A protein surface that mixes greasy and charged side chains poses a double problem: a binder has to cover the nonpolar atoms without leaving the neighboring charges buried and unpaired. The site considered here, on a DUF2283 domain-containing protein from Sphingobacterium, is such a surface. A helix displays hydrophobic residues among acidic and basic ones, and a strand runs nearby. The binder is a nanobody of 116 residues. Every structure and every effect described here is computed, not measured.

Target sequence: MPKTKSAIRVKDTEGLTHIIYLDSIVSYHERKDDKGIINGSEIELKNGKCVAVMIRLDNLIDVLARAKAGISET

Starting nanobody: QVQLVESGGGLVRTGGSLRLSCAASGSDFSNYYFKWYRQAPGLQREWIATILNNNFSGYASSVEGRFTGSRENEETVYLYLNNLEPEDTAVYYCEVVNVDTGESYWGQGTQVTVSS

Folding the sequences together gives this model.
């Protein structure tokens, strides 16, 4: 059975979809707008790039948890 | 049947510290992760931390750097509350979540009160 890399699909703040592999993520944290209001998350990747995404961190971690578990197909 | 029990709350002065515990029972929790929330009087419940394992956790900005979660084993997580302020006064709740189904269970909460 081949090992499958887990990935998530998220939209950035410009509406573009990213496929991000879990093993490429270095860190993540809440993202604030210019007024200090939390409106998403920021993901730092191994290649040094940061992706500003619309999903709030609470929900992002839920998605990451399921992707890491390799959610079974039924 | 699944039960979650939070403990460790209490009265502490500003700048103080507490350790909260969440103990789950009644199932195999190896495929579960834990979340912490709090609810101050008159406010909506606020997510503050998620603890998947000791290498994978996340925190709300309001507590990042002051609160640290850890997972002792499959049934038990801790939340270390440091440098507490009066606005941290709330009932703190633990939730355990099945990674496959998203089904979850909640504890009854533990009160944290921070006095000046």

Residues are numbered sequentially along each chain, without an antibody numbering scheme. In the starting model, the nanobody's CDR1 addresses the acids of the target helix: K35 forms salt bridges with D58 and D62, while Y33 hydrogen-bonds to D62 and lies against both it and A65. Framework residue W47 covers target L57, D58 and I61. In CDR2, T50 rests on target I61, L52 on A65, and F56 on Y28 and L64. Along the target strand, binder S57 makes a backbone hydrogen bond with Y28, and binder S61 hydrogen-bonds to E30. V99, in CDR3, meets target A69.

All mutations are in the nanobody. Each mutant is built on, and compared with, the best design so far, which we call the working design.

We begin with T50F and F56M, and the predicted effect on binding is strongly unfavorable. Position 50 exchanges a small side chain against target I61 for a large ring, while position 56 gives up the ring that lay on target Y28 and L64. The mutant has no reliable bound structure. Crowding at one position or lost packing at the other could be responsible.

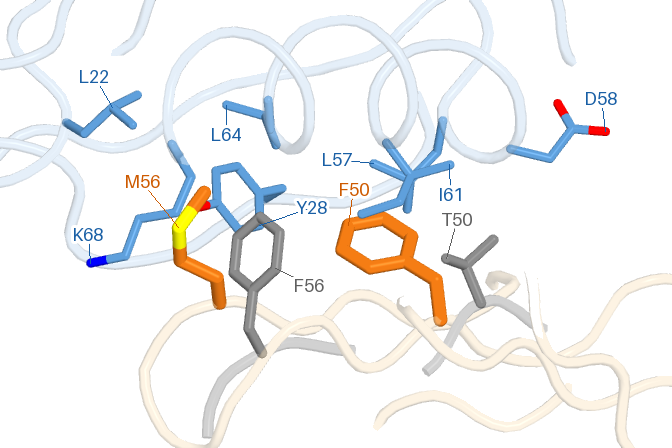
T50F and F56M near target Y28, I61 and L64, with old side chains in gray, new ones in orange and target residues in blue. These views use one predicted model apiece and draw its polar contacts as dashes; the discussion ignores those that don't recur across predictions.

In the G58F and Y59M mutant, predicted recognition of the target is much poorer than in the working design. Both CDR2 residues begin at the margin of contact, G58 grazing target Y28 and I61, and Y59 grazing E30 and L57. After the change, the nanobody cannot be placed with confidence. A lightly engaged residue, it seems, need not be free to vary.

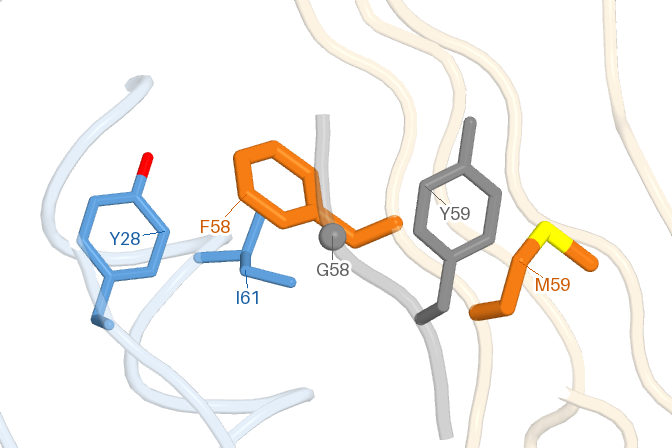
G58F and Y59M beside target Y28 and I61.

With L52E and F56W, predicted affinity falls steeply. No dependable complex emerges. Leucine at 52 covered target A65, whose methyl group offers a carboxylate no compensation for lost water, and tryptophan needs more room than phenylalanine occupied at target Y28 and L64. Either change could be costly.

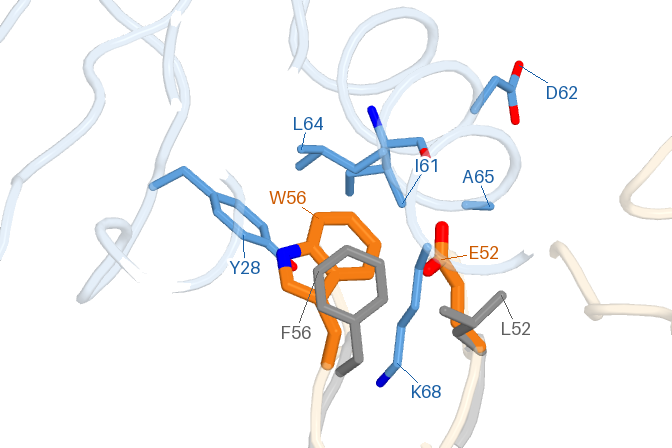
L52E and F56W laid onto the earlier design's pose, with target Y28, L64 and A65.

Next is V99P, which is predicted to be strongly destabilizing for binding. Valine leaned on target A69, whereas the proline mutant finds no convincing binding mode. Proline is also nonpolar, but it restricts the backbone and removes an amide hydrogen, so a disturbed CDR3 conformation is a reasonable suspicion.

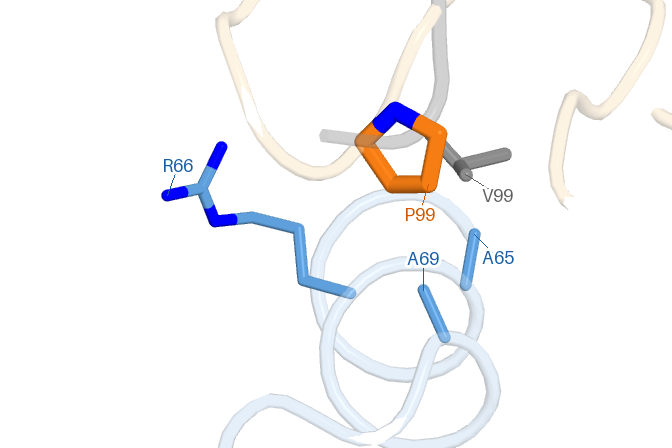
V99P with target A65, R66 and A69.

The bottom line on Y33W is much poorer predicted binding. Tyrosine combined a hydrogen bond to target D62 with packing on D62 and A65; with tryptophan, the placement of the whole nanobody becomes uncertain. Indole can donate a hydrogen bond too, but it is wider and holds its donor elsewhere, which may suit this spot less well.

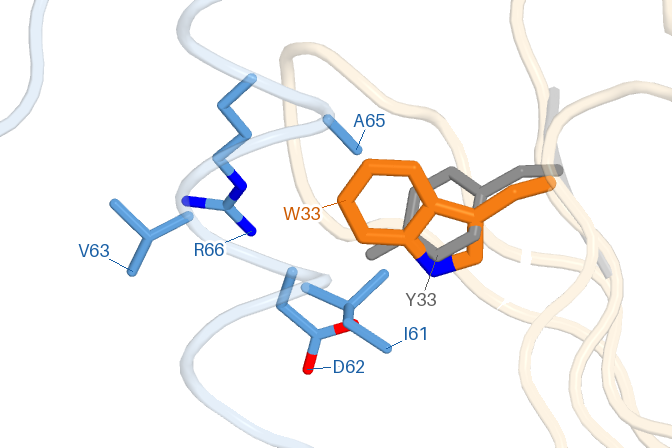
Y33W laid onto the earlier design's pose, with target D62, A65 and R66.

When G58E is evaluated, the prediction is strongly unfavorable. The glycine only brushed target Y28 and I61, yet replacing it leaves no trustworthy complex. Here the mutation stands alone, so position 58 itself matters. There may be little room for a side chain, or the backbone may need glycine's flexibility; a charge beside these nonpolar surfaces could add to the cost.

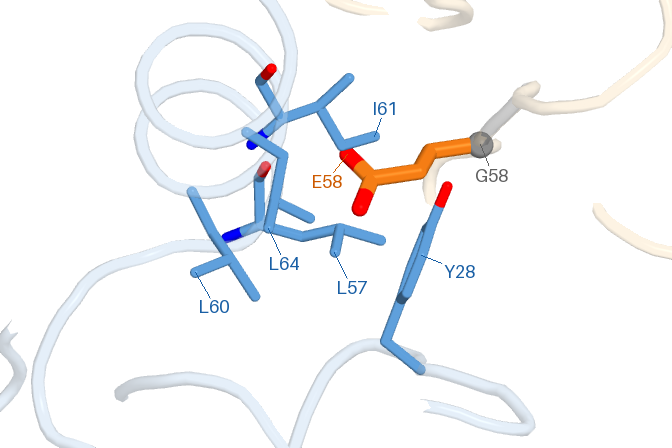
G58E laid onto the earlier design's pose, with target Y28, L57 and I61.

In the mutant combining Y33W and F56N, modelled recognition is far weaker. The tyrosine at target D62 is replaced, and a small polar amide succeeds the ring on target Y28 and L64. Again the bound arrangement is unresolved. Since Y33W alone does as much, we learn little about asparagine at 56.

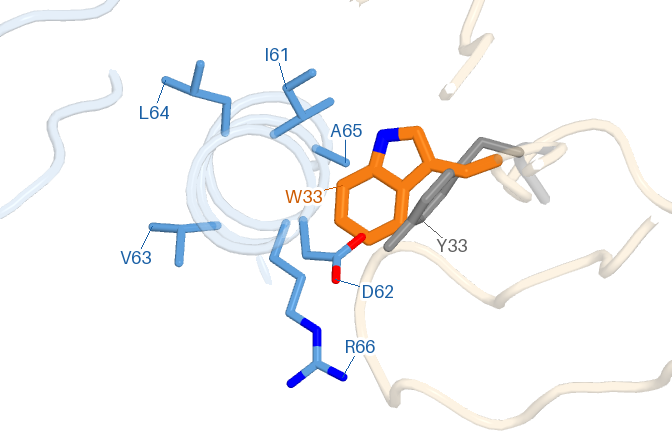
Y33W laid onto the earlier design's pose, with target D62, L64 and A65.

For D100V, predicted affinity rises. The CDR3 aspartate made only glancing contact with target A69 and I71. Valine packs against I71 and makes a backbone hydrogen bond with target R66, while its neighbor V99 gains packing on A65 and its own backbone hydrogen bond with R66. Trading an idle charge for a nonpolar group apparently lets the loop settle closer. D100V enters the working design.

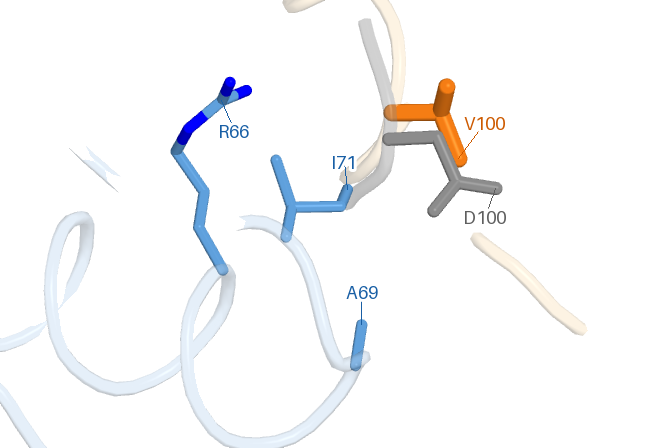
D100V with target R66, A69 and I71.

The pairing of G58S with Y59W is computed to be severely destabilizing for binding. Previously G58 skimmed target Y28 and I61, and Y59 skimmed L57; now no bound geometry is well supported. Serine is small and uncharged, so the result would fit a strict need for glycine, but the bulky tryptophan prevents a firm conclusion.

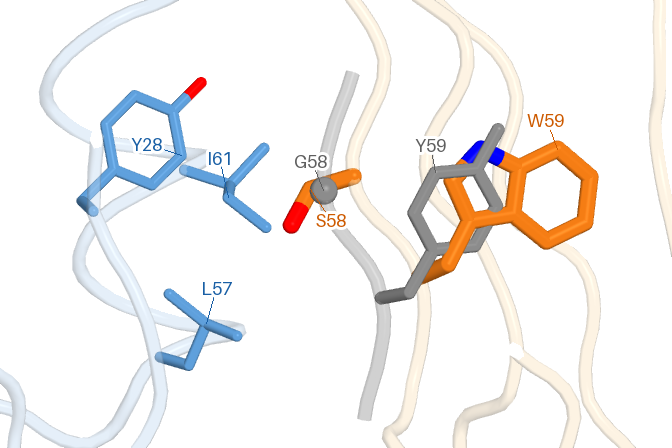
G58S and Y59W with target Y28, L57 and I61.

For L52I with S57T, the bottom line is improved predicted binding. Leucine packed only on target A65, whereas isoleucine reaches I61, L64 and A65. Threonine preserves the backbone hydrogen bond to target Y28. Binder F56 comes off L64, and W47 loses a hydrogen bond it had been making to target D58. Broader coverage of the helix may outweigh these losses, though threonine's liking for extended backbone could also help. Both mutations are carried forward.

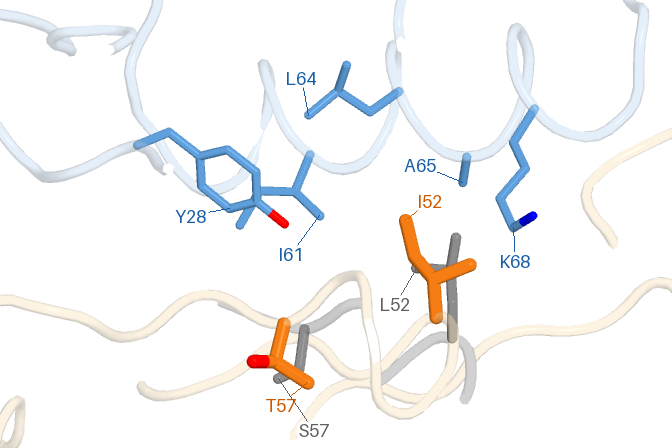
L52I and S57T with target Y28, I61, L64 and A65.

Y33W is next evaluated with I52V, and the computed effect is strongly unfavorable. This time tryptophan keeps the hydrogen bond to target D62 and packs on D62, A65 and R66. Valine, however, holds only A65, giving up target I61 and L64. Binder F56 gains packing on L64 and A65, and V99 leaves A65. The shorter residue at 52 may contribute, but Y33W was already costly alone, so even a tryptophan with plausible contacts may fit poorly.

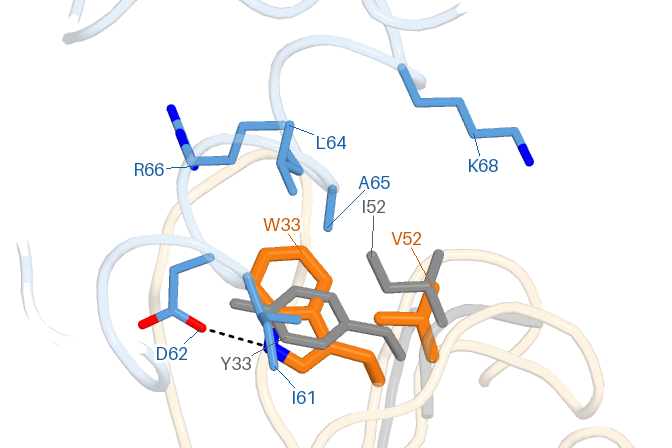
Y33W and I52V with target I61, D62, L64, A65 and R66.

In the Y33L and F56L mutant, predicted recognition is greatly diminished. Leucine at 33 cannot hydrogen-bond through its side chain and scarcely reaches target D62 and A65. At 56, packing shifts from target K68 to Y28. Binder W47 regains its hydrogen bond to target D58, while V99 slips off A69. The loss of tyrosine's combined polar and nonpolar contact is a likely cause, though the mutations are not separated.

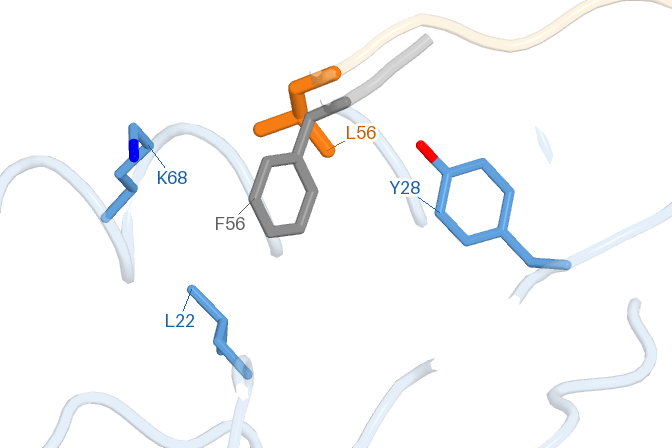
F56L with target L22, Y28 and K68.

With N53D and V99A, modelled affinity increases. Asparagine was hardly in contact with target K68; aspartate, similar in shape but charged, forms a salt bridge with it. Alanine at 99 keeps target A65 and releases A69. Binder W47 recovers its hydrogen bond to target D58, while binder S61 stops packing on E30 and V100 on I71. The new ion pair is an attractive explanation, but neither mutation is tested alone. Both join the working design.

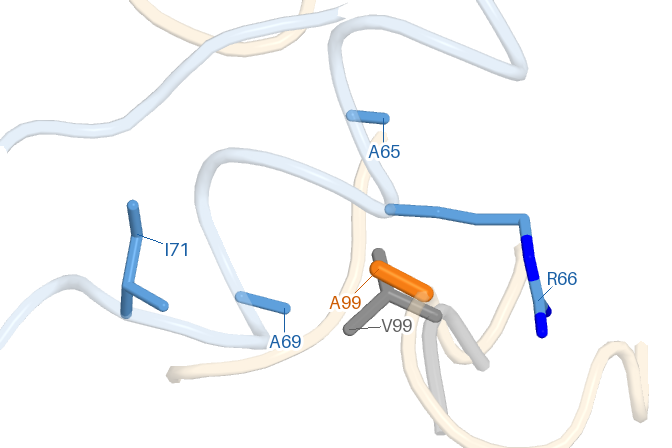
V99A with target A65, R66, A69 and I71.

Now take G58F with V100E, a change predicted to destabilize binding greatly. Locally it looks productive: phenylalanine packs on target Y28 and I61, which glycine merely grazed, and glutamate lies against target I71, where valine had only a faint contact with A69. But binder K35 loses its salt bridge and W47 its hydrogen bond to target D58, and I52 loses target I61. The ring may wedge the surfaces apart, and the acid at 100 may carry its own penalty.

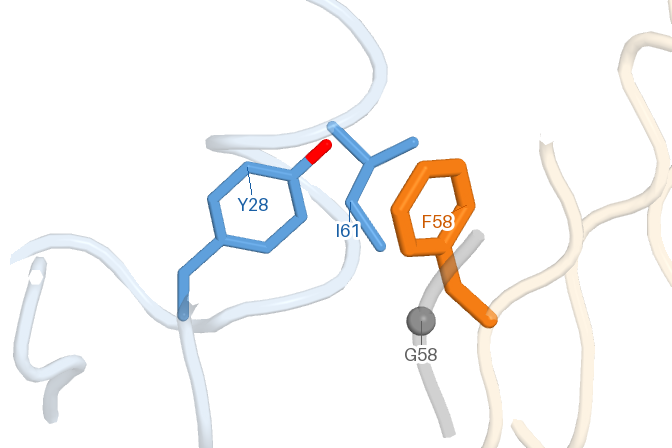
G58F with target Y28 and I61.

Y33N comes down to much poorer predicted binding. Asparagine loses the hydrogen bond and packing at target D62 and only brushes A65. Binder I52 also loses target L64, A99 loses A65, and F56 trades L22 for L64 and A65; binder S61 regains packing on E30. Polarity alone evidently does not replace tyrosine, probably because the position also needs its reach and flat ring.

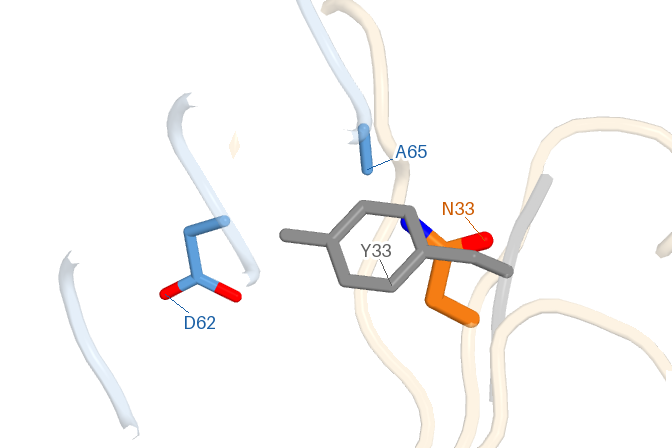
Y33N with target D62 and A65.

When N55K and G102R are evaluated together, the predicted effect is about neutral. Neither original residue had a consistent contact. Lysine now just reaches target L22, D23 and Y28. Arginine forms a salt bridge with target E73 but also lies against R66, a like charge. Binder F56 gains packing on Y28, and W47 loses its hydrogen bond to target D58. Gains and penalties may simply cancel, and the working design is unchanged.

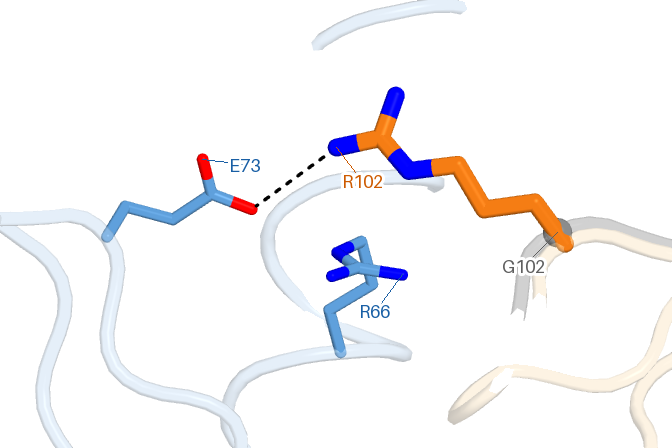
G102R with target R66 and E73.

In the Y33L and I52R mutant, computed recognition is far below that of the working design. The nanobody adopts a different pose, with both new residues against target R66. Gone are tyrosine's hold on target D62 and A65 and isoleucine's cover of I61, L64 and A65. A long, charged side chain is probably a poor match for that nonpolar patch, and losing tyrosine may compound the problem.

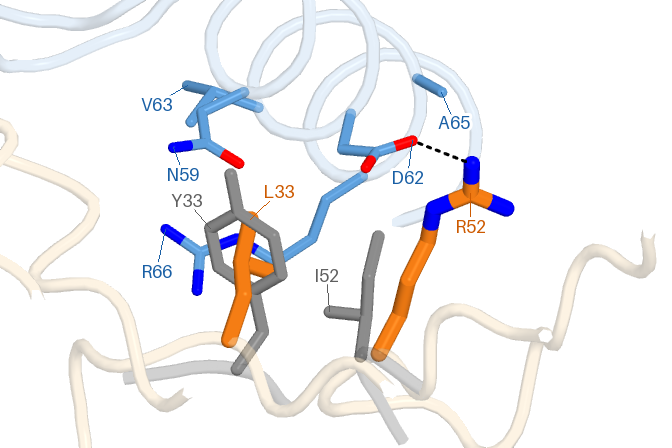
Y33L and I52R, with the old binder laid onto the new pose, near target D62, A65 and R66.

The best design overall carries L52I, N53D, S57T, V99A and D100V. Its interface is confidently modelled, and its predicted binding is far better than that of the starting nanobody.

Final nanobody: QVQLVESGGGLVRTGGSLRLSCAASGSDFSNYYFKWYRQAPGLQREWIATIIDNNFTGYASSVEGRFTGSRENEETVYLYLNNLEPEDTAVYYCEVVNAVTGESYWGQGTQVTVSS

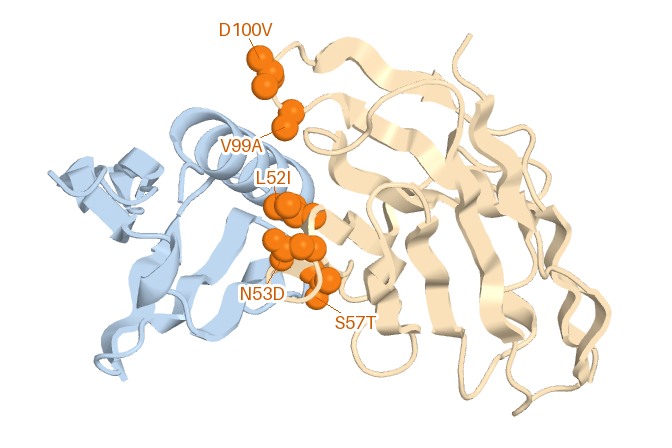
The whole final complex, with the target in pale blue, the binder in pale orange and the side chains that differ from the start as orange spheres.

What does this target want? The predictions favor a binder that pairs the helix's charges while fitting closely over its nonpolar face. Tyrosine at 33 supplies both a donor for target D62 and a ring over A65. K35 pairs with target D58 and D62, and D53 with K68. Isoleucine at 52 spans target I61, L64 and A65, supported by W47 and T50, while F56 rests on target L22 and K68. Binder T57 and S61 hydrogen-bond to the target strand at Y28 and E30. In CDR3, the favored design has a small nonpolar residue at 99, against target A65, and valine in place of an acid at 100. K35, W47 and S61 are never varied, so their roles rest on the modelled contacts alone.

The predictions argue against replacing Y33 or G58 and against proline at 99. More tentatively, because these mutations always come with others, they disfavor a charge at 52, bulk at 50, and giving up F56 or Y59. Added size or charge appears useful only if it leaves the existing fit intact.